Mutational analysis of a minibinder against a YlxR domain-containing protein from Gleimia

The surface that the binder covered on its target, a YlxR domain-containing protein from Gleimia, combined an exposed strand near the amino terminus with neighbouring loops and part of a helix. It presented nonpolar side chains and accessible backbone groups, bordered by positively charged residues. The binder was a helical miniprotein of 82 residues.

Target sequence: MANPVMRQCVGCHKVTDRTELVRCAYNAETDAIEVGLSHQLPGRGVWVHADPKCLQKGIRSRGFTRTLKLMDLSKTSACTVEAMQKLAADVLQYARCVLQQS

Starting binder sequence: GEKLMSFEELMNLLEEEKAKVIKKYGLTEEQIEKFKDKAFDISSEADELQEDEDEIPEEKARAFLRRAKRRIRRIGRKVKNQ

The predicted pose of the binder on its target:
């Protein structure tokens, strides 16, 4: 029941209650950007609407990798086109299972 | 009394600065896209200021804002010069 925590979507840049967004973070054990809450994937996060338009904008702009500070220091499999497409699918699947509960 | 700034207010101030930089340098549509994406990295750092709270001590928010504005201006200049 705390005050809402606001986050900015990496795709549309809109400031929104974080409960409406999906958090993504880098998992060094798998060398991948994954969906996960702060206690599951600690460290820096990036937030996005579970919407294909926002996901595509974030991917095209490289917003996920830049926000997570992966572009300059690490050449990883997490930044490939295939990895980003998988992340987008995972975000949409997560929202189907969690945000659309009724 | 103690003064606070909401995250939304902080972000609005950063958006104002981004708009000023875009206008100052007359950035093209392509340059604006690059500028906004790079500047998003700076504004996303504000999330650490509020982690579990919506409101931020104004002094802390103002200190962050000063540094963020300088970085945003630098990005604009670099994007213009490409």
């Amino acid at each position: 029941m705390a005050n809402p925590v606001m986050r900015q979507c990496v795709g549309c840049h809109k400031v929104t209650d974080r409960t409406e967004l999906v958090r993504c973070a880098y998992n060094a054990e798998t060398d991948a950007i994954e969906v996960g809450l702060s206690h599951q994937l600690p460290g820096r996060g990036v937030w996005v609407h579970a919407d294909p338009k926002c996901l595509q904008k974030g991917i095209r702009s490289r917003g996920f990798t830049r926000t997570l500070k992966l572009m300059d220091l690490s050449k990883t499999s997490a930044c490939t086109v295939e990895a980003m497409q998988k992340l987008a699918a995972d975000v949409l699947q997560y929202a189907r299972c969690v945000l659309q509960q009724s | 009394g103690e003064k606070l700034m909401s995250f939304e207010e902080l972000m609005n101030l950063l958006e104002e600065e981004k708009a000023k930089v875009i206008k100052k340098y007359g950035l093209t549509e392509e340059q604006i896209e690059k500028f906004k994406d790079k500047a998003f990295d700076i504004s996303s750092e504000a999330d650490e200021l509020q982690e579990d709270e919506d409101e931020i001590p104004e002094e802390k928010a103002r200190a962050f804002l000063r540094r963020a504005k300088r970085r945003i201006r630098r990005i604009g200049r670099k994007v213009k010069n490409q």

In the starting design, Phe7 and Met11 of the binder's first helix lay against target Val15. From the second helix, Phe40 covered target Gln8, Cys9, Val10 and His13, while Asp41, Glu45 and Glu48 formed salt bridges with target Arg66, Lys69 and Arg44, respectively. The loop after this helix was hydrogen-bonded to target Met6 and Arg7. All structures and effects on binding were computed rather than measured. Each candidate was made from, and compared with, the best design up to that point, here called the working design.

1. The first candidate carried valine in place of Ile32, a second-helix residue with no sustained contact with the target. If this mutation was made, binding was predicted to be comparable. Valine made no sustained contact either, so the loss of one methylene group probably mattered little, and the starting sequence remained the working design.

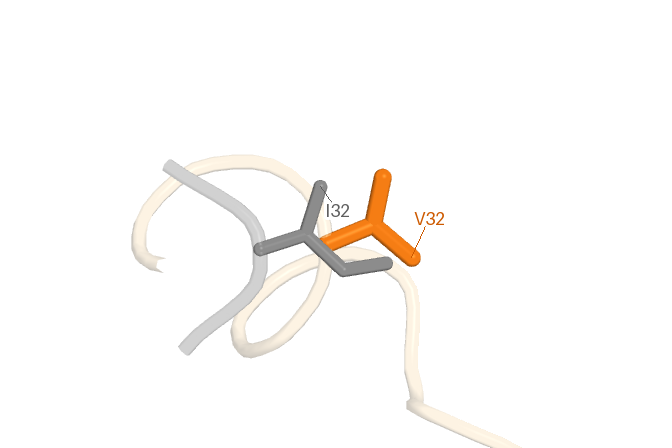
Valine (orange) in place of binder Ile32 (gray), with no target residue (blue in the close-ups) near enough to be drawn. The close-ups each come from a single predicted structure, whose polar contacts are dashed; some don't hold up in repeat predictions, and the text doesn't count them.

2. This candidate combined tyrosine in place of Phe7, asparagine in place of Asp37, glycine in place of Asp47 and asparagine in place of Gln50. Phe7 had rested on target Met6 and Val15. In the second helix, Asp37 had made a backbone hydrogen bond to target Arg66 and Asp47 had lain against target Arg7, while Gln50 in the loop had bonded to the backbone of target Met6. Against the target, the set made for a better predicted binder, which became the working design. Tyr7 kept the nonpolar contacts, reached target Arg7 and hydrogen-bonded to the backbone of target Gln8. Asn37 met target Ser61, and Asn50 made a backbone hydrogen bond to target Arg7, which Gly47 only grazed. Binder Glu51 also gained a backbone hydrogen bond to target Arg18 and a salt bridge with target Arg23. A better fit along the strand may have been responsible, although no single mutation could be credited.

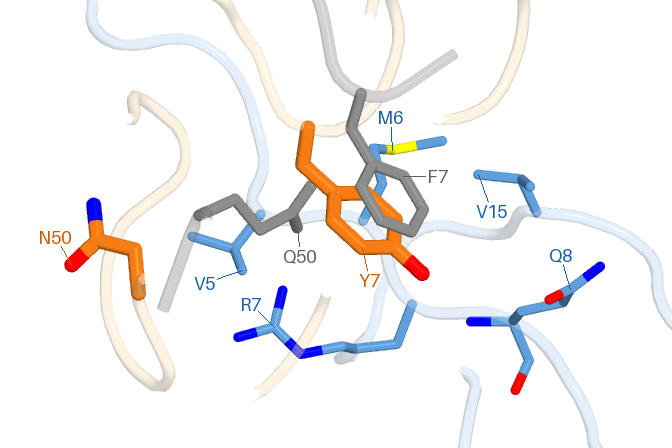
Tyrosine in place of binder Phe7 and asparagine in place of Gln50, with target Val5, Met6, Arg7, Gln8 and Val15.

3. Lysine was placed in the first helix in place of Met11, which had been packed against target Gln8 and Val15. For this variant, the predicted strength of binding shrank sharply, and the mutation was discarded. The binder could no longer be positioned reliably on the target. A plausible cause was the cost of burying a positive charge against valine, on a surface that was already basic.

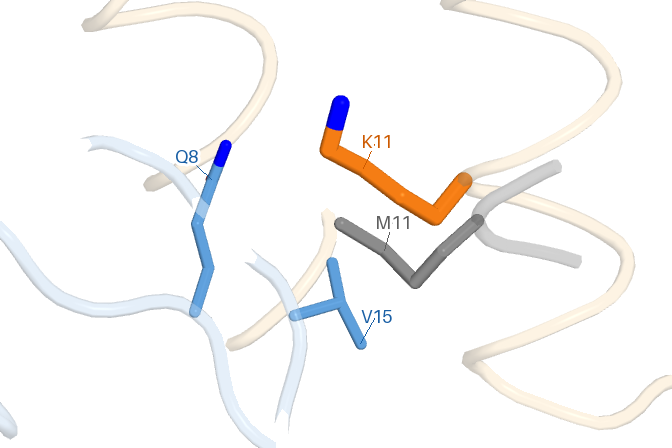
Lysine in place of binder Met11, with target Gln8 and Val15.

4. The next candidate had lysine in place of Asp54, a loop residue that leaned on target Val5. Once this was introduced, the modelled interaction persisted almost unaltered, and the working design was retained. Lys54 found no lasting partner. Binder Tyr7 lost its hold on target Gln8 and Val15, and Glu51 its backbone bond to target Arg7, but a new salt bridge between binder Glu53 and target Arg18 may have compensated.

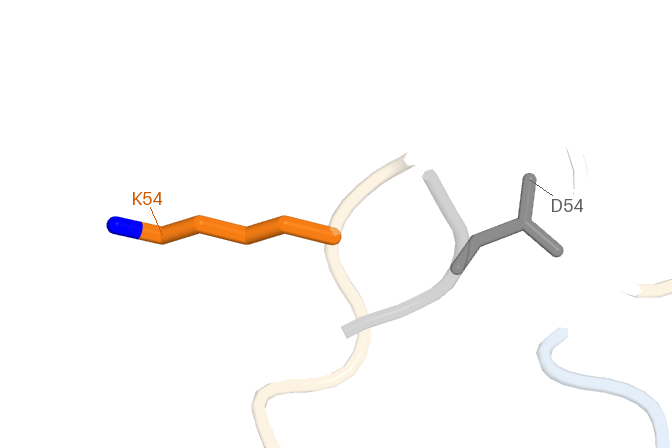
Lysine in place of binder Asp54, with the earlier binder superimposed on the new pose and no target residue near enough to be drawn.

5. Leucine was tried in place of Ser43, a second-helix residue hydrogen-bonded to target Gln8. If this mutation was made, binding was expected to be poorer, so serine stayed. No dependable arrangement of the complex emerged. Leucine has no hydroxyl and is considerably larger, so it may have both removed the bond and crowded the strand.

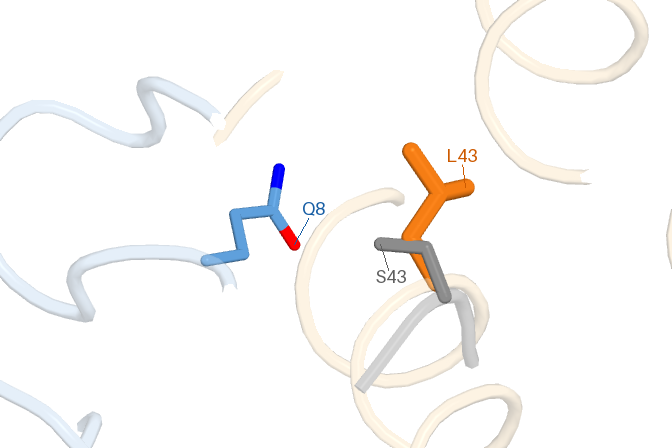
Leucine in place of binder Ser43, with target Gln8.

6. This candidate had glutamate in place of Lys36, which only brushed target His13 from the second helix. Against the target, the mutation made for an essentially unchanged binder in the prediction, and it was not kept. Glu36 stayed just as peripheral, which probably explained the tolerance of either charge, although binder Asp52 lost a salt bridge with target Arg18.

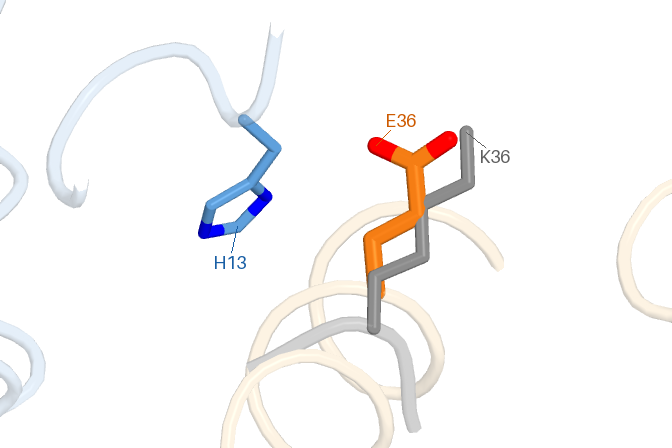
Glutamate in place of binder Lys36, with target His13.

7. Leucine in place of Phe40 was paired with glutamine in place of Asp41. The ring had covered target Gln8, Cys9, Val10 and His13, and the aspartate had lain against target Arg66 in a salt bridge. For this variant, the computed strength of binding fell steeply, and both mutations were dropped. The position of the binder became uncertain. Leucine may have been unable to replace the broad aromatic face, and glutamine lacked the charge for a salt bridge, but these effects could not be separated.

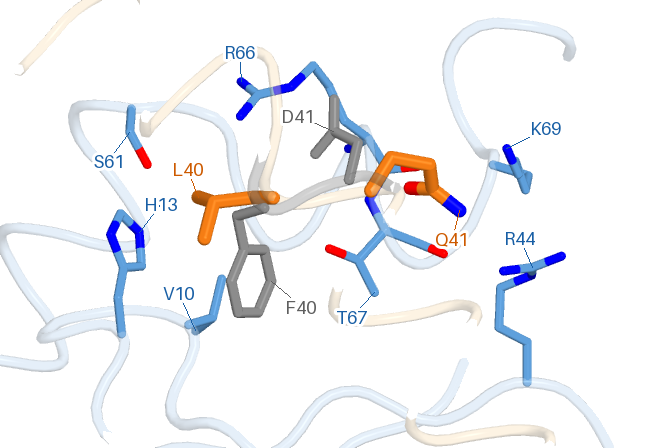
Leucine in place of binder Phe40 and glutamine in place of Asp41, superimposed on the earlier pose, with target residues including Val10, His13 and Arg66.

8. Threonine was introduced in place of Glu51. This loop residue had made backbone hydrogen bonds to target Arg7 and Arg18, formed a salt bridge with target Arg23 and rested on target Ser38. Once the mutation was present, the predicted interaction weakened, and glutamate was retained. The structure was too uncertain for contacts to be assigned. The lost charge may have contributed, as may the effect of a branched side chain on the shape of the loop.

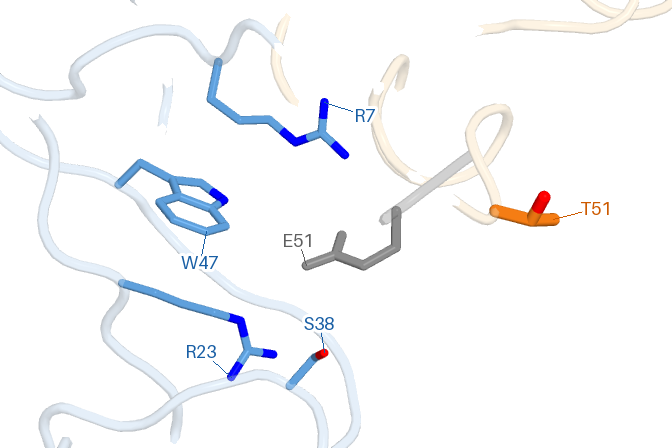
Threonine in place of binder Glu51, superimposed on the earlier pose, with target Arg7, Arg23, Ser38 and Trp47.

9. This candidate carried glutamate in place of Asp41, the salt-bridge partner of target Arg66. If this mutation was made, binding was predicted to be better, and it entered the working design. Glu41 paired with target Lys69 instead, while binder Glu51 lost its salt bridge with target Arg23. The additional methylene group presumably gave the carboxylate more reach within this basic region.

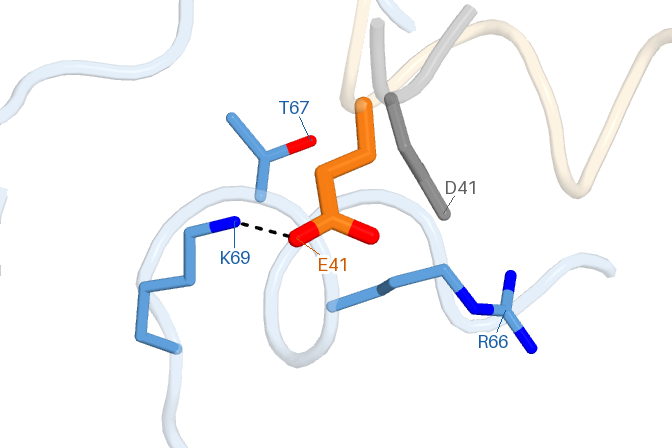
Glutamate in place of binder Asp41, with target Arg66, Thr67 and Lys69.

10. Arginine was tried in place of Lys78, a third-helix residue with no regular partner on the target. The mutation made for a binder of much the same predicted affinity and was not carried forward. Arg78 likewise stayed out of the interface, where an exchange that preserved charge probably had little to influence.

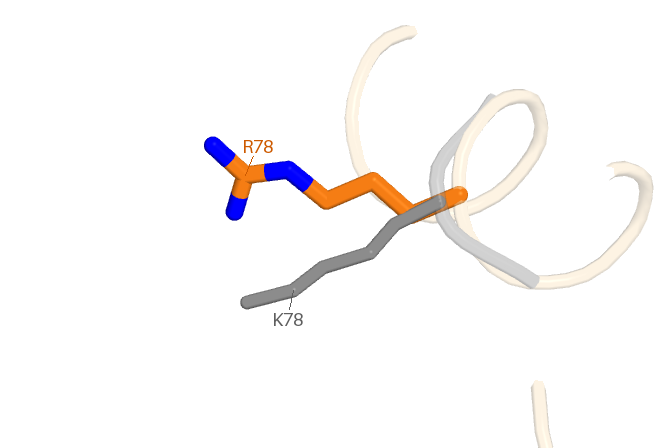
Arginine in place of binder Lys78, with no target residue near enough to be drawn.

11. The next candidate had glutamate in place of Lys38, a second-helix residue in marginal contact with target Arg66. For this variant, the predicted strength of binding grew, and it became the working design. The contacts did not explain the gain, since Glu38 remained marginal and binder Glu48 ceased to pack against target Arg44. Removing a positive charge near target Arg66 may have relieved electrostatic repulsion, which does not require direct contact.

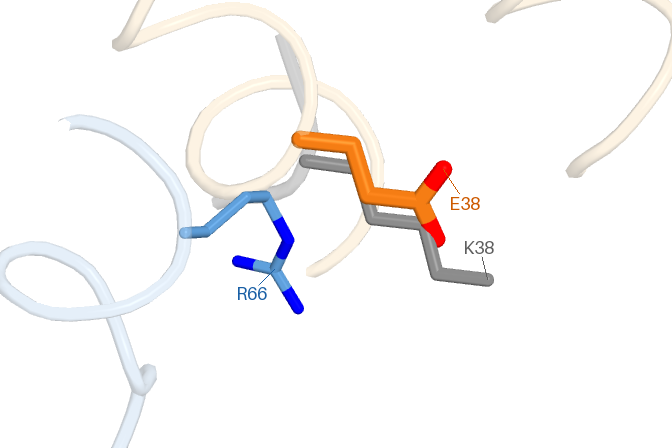
Glutamate in place of binder Lys38, with target Arg66.

12. Glutamate was examined in place of Asp52, a loop residue in a salt bridge with target Arg18. Once it was introduced, the computed interaction held at about the same level, and aspartate was kept. Glu52 only skimmed target Val5 and Arg18. Binder Asn50 and Glu51 also lost hydrogen bonds to target Arg7, and Asp54 parted from target Asn3. Why these losses carried no evident cost was unclear.

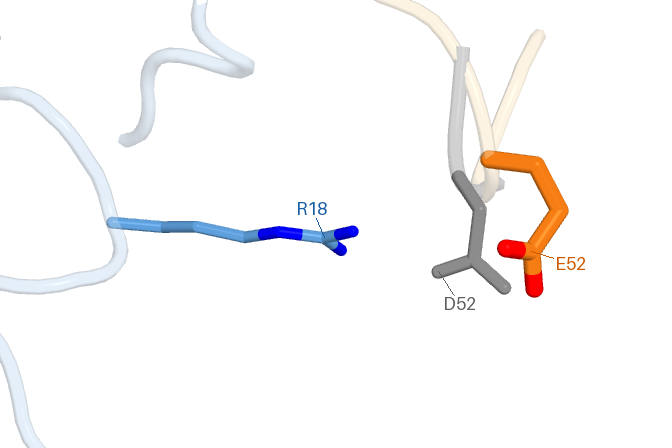
Glutamate in place of binder Asp52, with target Arg18.

13. This candidate combined lysine in place of Glu8, in the first helix, with leucine in place of Glu38. The old residues had made only glancing contact with target Met6 and Arg66, respectively. Against the target, the pair made for a better predicted binder, and both were adopted. Lys8 stayed at the margin, whereas Leu38 settled against target Arg66, and a backbone hydrogen bond to target Arg7 passed from binder Glu51 to Asn50. Leucine may have suited the aliphatic stem of the arginine while still avoiding a positive charge, although its effect was not isolated from that of Lys8.

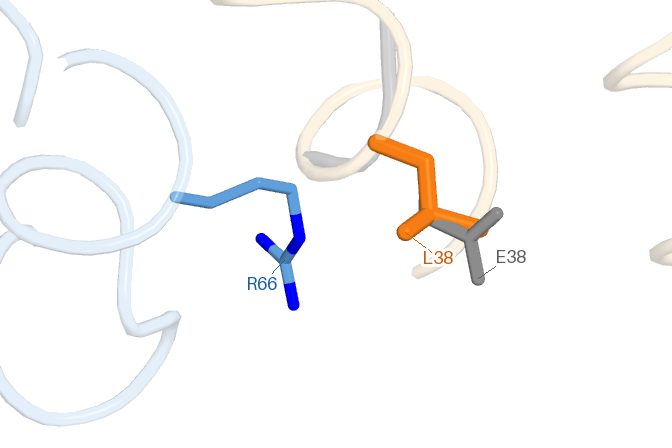
Leucine in place of binder Glu38, with target Arg66.

14. Leucine was tried in place of Met11, which now rested on target Val15. If this mutation was made, binding was expected to be comparable, and methionine stayed. Leu11 touched target Met6, Arg7 and Val15, binder Glu15 and Lys18 gained hydrogen bonds to target Gln8, and binder Lys36 met target His13. However, binder Tyr7 lost its contacts with target Met6, Gln8 and Val15. The gains and losses appeared to cancel, and the contrast with lysine suggested that nonpolar character mattered more here than exact shape.

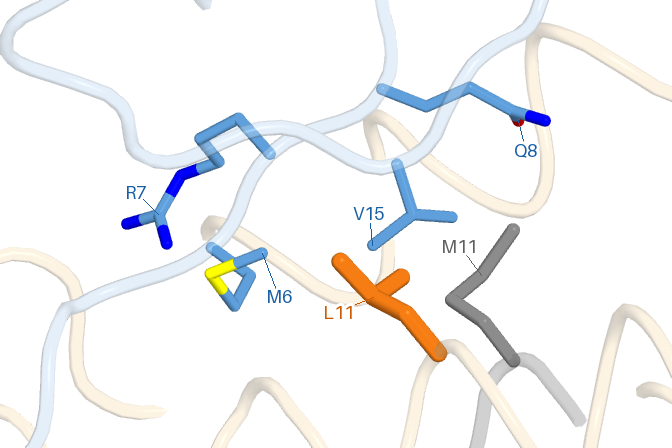
Leucine in place of binder Met11, with target Met6, Arg7, Gln8 and Val15.

15. Alanine was introduced in place of both Tyr7 and Asn50. The tyrosine had lain across target Met6, Arg7 and Val15 and bonded to the backbone of target Gln8, while the asparagine had hydrogen-bonded to target Arg7. For this variant, the modelled strength of binding shrank, and it was set aside. Ala7 scarcely reached target Met6, and Ala50 had no stable contact. Binder Met11 gained contact with target Met6 and Arg7, and Glu15 bonded to target Gln8, but binder Leu38, Phe40 and Glu41 lost their packing against target Arg66, His13 and Thr67, respectively. Together, the truncations seemed to have loosened the interface well beyond their own positions.

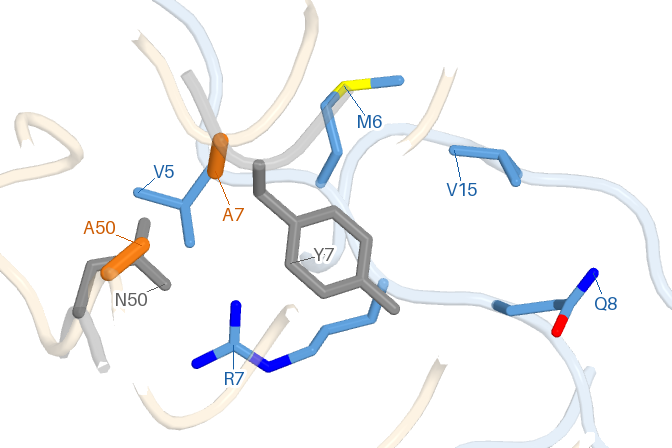
Alanine in place of binder Tyr7 and Asn50, with target Val5, Met6, Arg7, Gln8 and Val15.

16. Glutamate in place of Asp52 was examined again, in a working design whose aspartate only brushed target Val5 and Arg18. Once it was introduced, the predicted interaction persisted much as before, and the mutation was not adopted. Glu52 made the same faint contacts, suggesting that the length of this acidic side chain was unimportant.

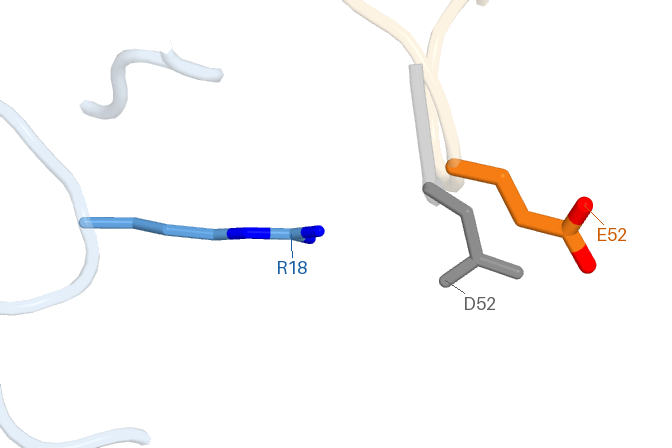
Glutamate in place of binder Asp52, shown beside target Arg18.

17. This candidate carried threonine in place of Ser43, tryptophan in place of Gly47, tyrosine in place of Glu51 and valine in place of Asp54. Ser43 had touched and hydrogen-bonded to target Gln8, Gly47 and Glu51 had made backbone hydrogen bonds to target Arg7 and Arg18, respectively, and Asp54 had lain along target Asn3, Pro4 and Val5. Against the target, the combination made for a far worse predicted binder and was rejected. No trustworthy model of the complex resulted. Added bulk beside the strand and the loss of two negative charges were both plausible causes, but their shares were unknown.

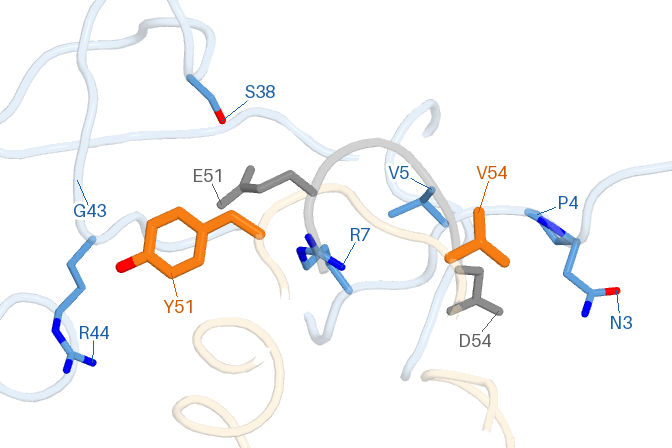
Valine in place of binder Asp54 and tyrosine in place of Glu51, with target residues including Asn3, Pro4, Val5, Arg7 and Ser38.

18. Phenylalanine in place of Ser44 was combined with glutamate in place of Gly47, both in the second helix. The serine had rested on target Arg44 and bonded to the backbone of target Gly45, while the glycine backbone had bonded to target Arg7. For this variant, the predicted strength of binding dropped greatly, and neither mutation was kept. The binder could not be placed with any certainty. Larger side chains at one or both positions probably prevented the helix from approaching closely.

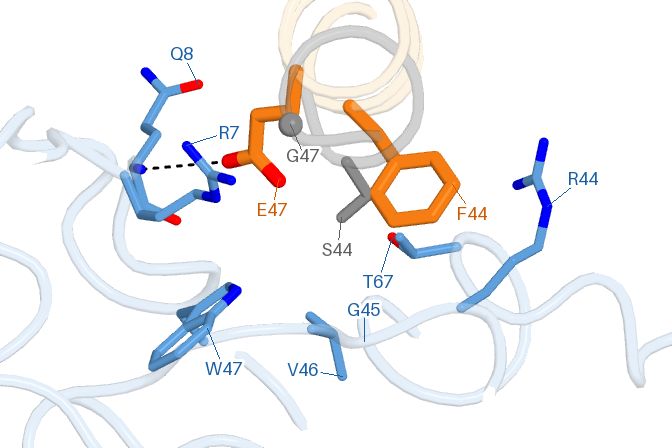
Phenylalanine in place of binder Ser44 and glutamate in place of Gly47, with target residues including Arg7, Gln8, Arg44 and Gly45.

The best design overall was candidate 13, which was predicted to bind far better than the starting design. It differed from the start in carrying Tyr7, Lys8, Asn37, Leu38, Glu41, Gly47 and Asn50.

Final binder sequence: GEKLMSYKELMNLLEEEKAKVIKKYGLTEEQIEKFKNLAFEISSEAGELNEDEDEIPEEKARAFLRRAKRRIRRIGRKVKNQ

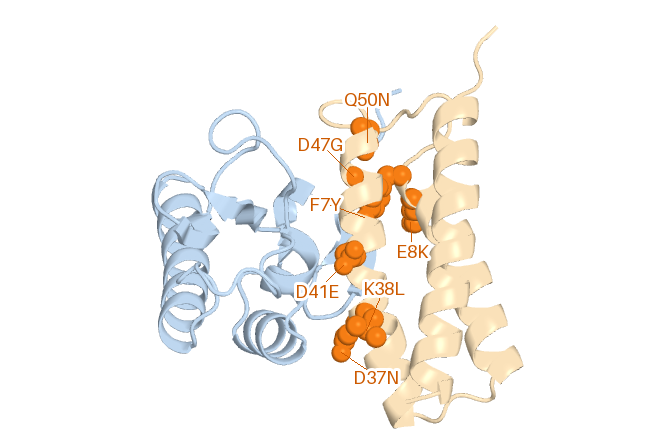
The final complex, with the target in pale blue, the binder in pale orange and the side chains that differ from the start as orange spheres.

Taken together, the predictions favored a binder that covered the target's exposed strand and Val15 with aromatic and nonpolar side chains: tyrosine at position 7, methionine or leucine at 11, and phenylalanine at 40. Where the second helix approached the target, they favored small residues, with Ser43, Ser44 and Gly47 hydrogen-bonding to target Gln8, Gly45 and Arg7. In the binder's loop, Asn50 and Glu51 engaged target Arg7 and Arg18. The preferences at positions 7, 40, 44, 47 and 50 rested on combined mutations and were correspondingly less certain.

Along the basic border, the predictions favored glutamate over aspartate at binder position 41, although in the final complex it lay against target Thr67 without its earlier salt bridge. Binder Glu45 and Glu48, which were never varied, both paired with target Arg44, and leucine or glutamate at position 38 suited the vicinity of target Arg66. The changes to avoid, on these predictions, were lysine at binder positions 11 and 38, threonine at 51, the joint truncation of Tyr7 and Asn50, the joint loss of the ring at 40 and the charge at 41, and bulky side chains at 43, 44 and 47.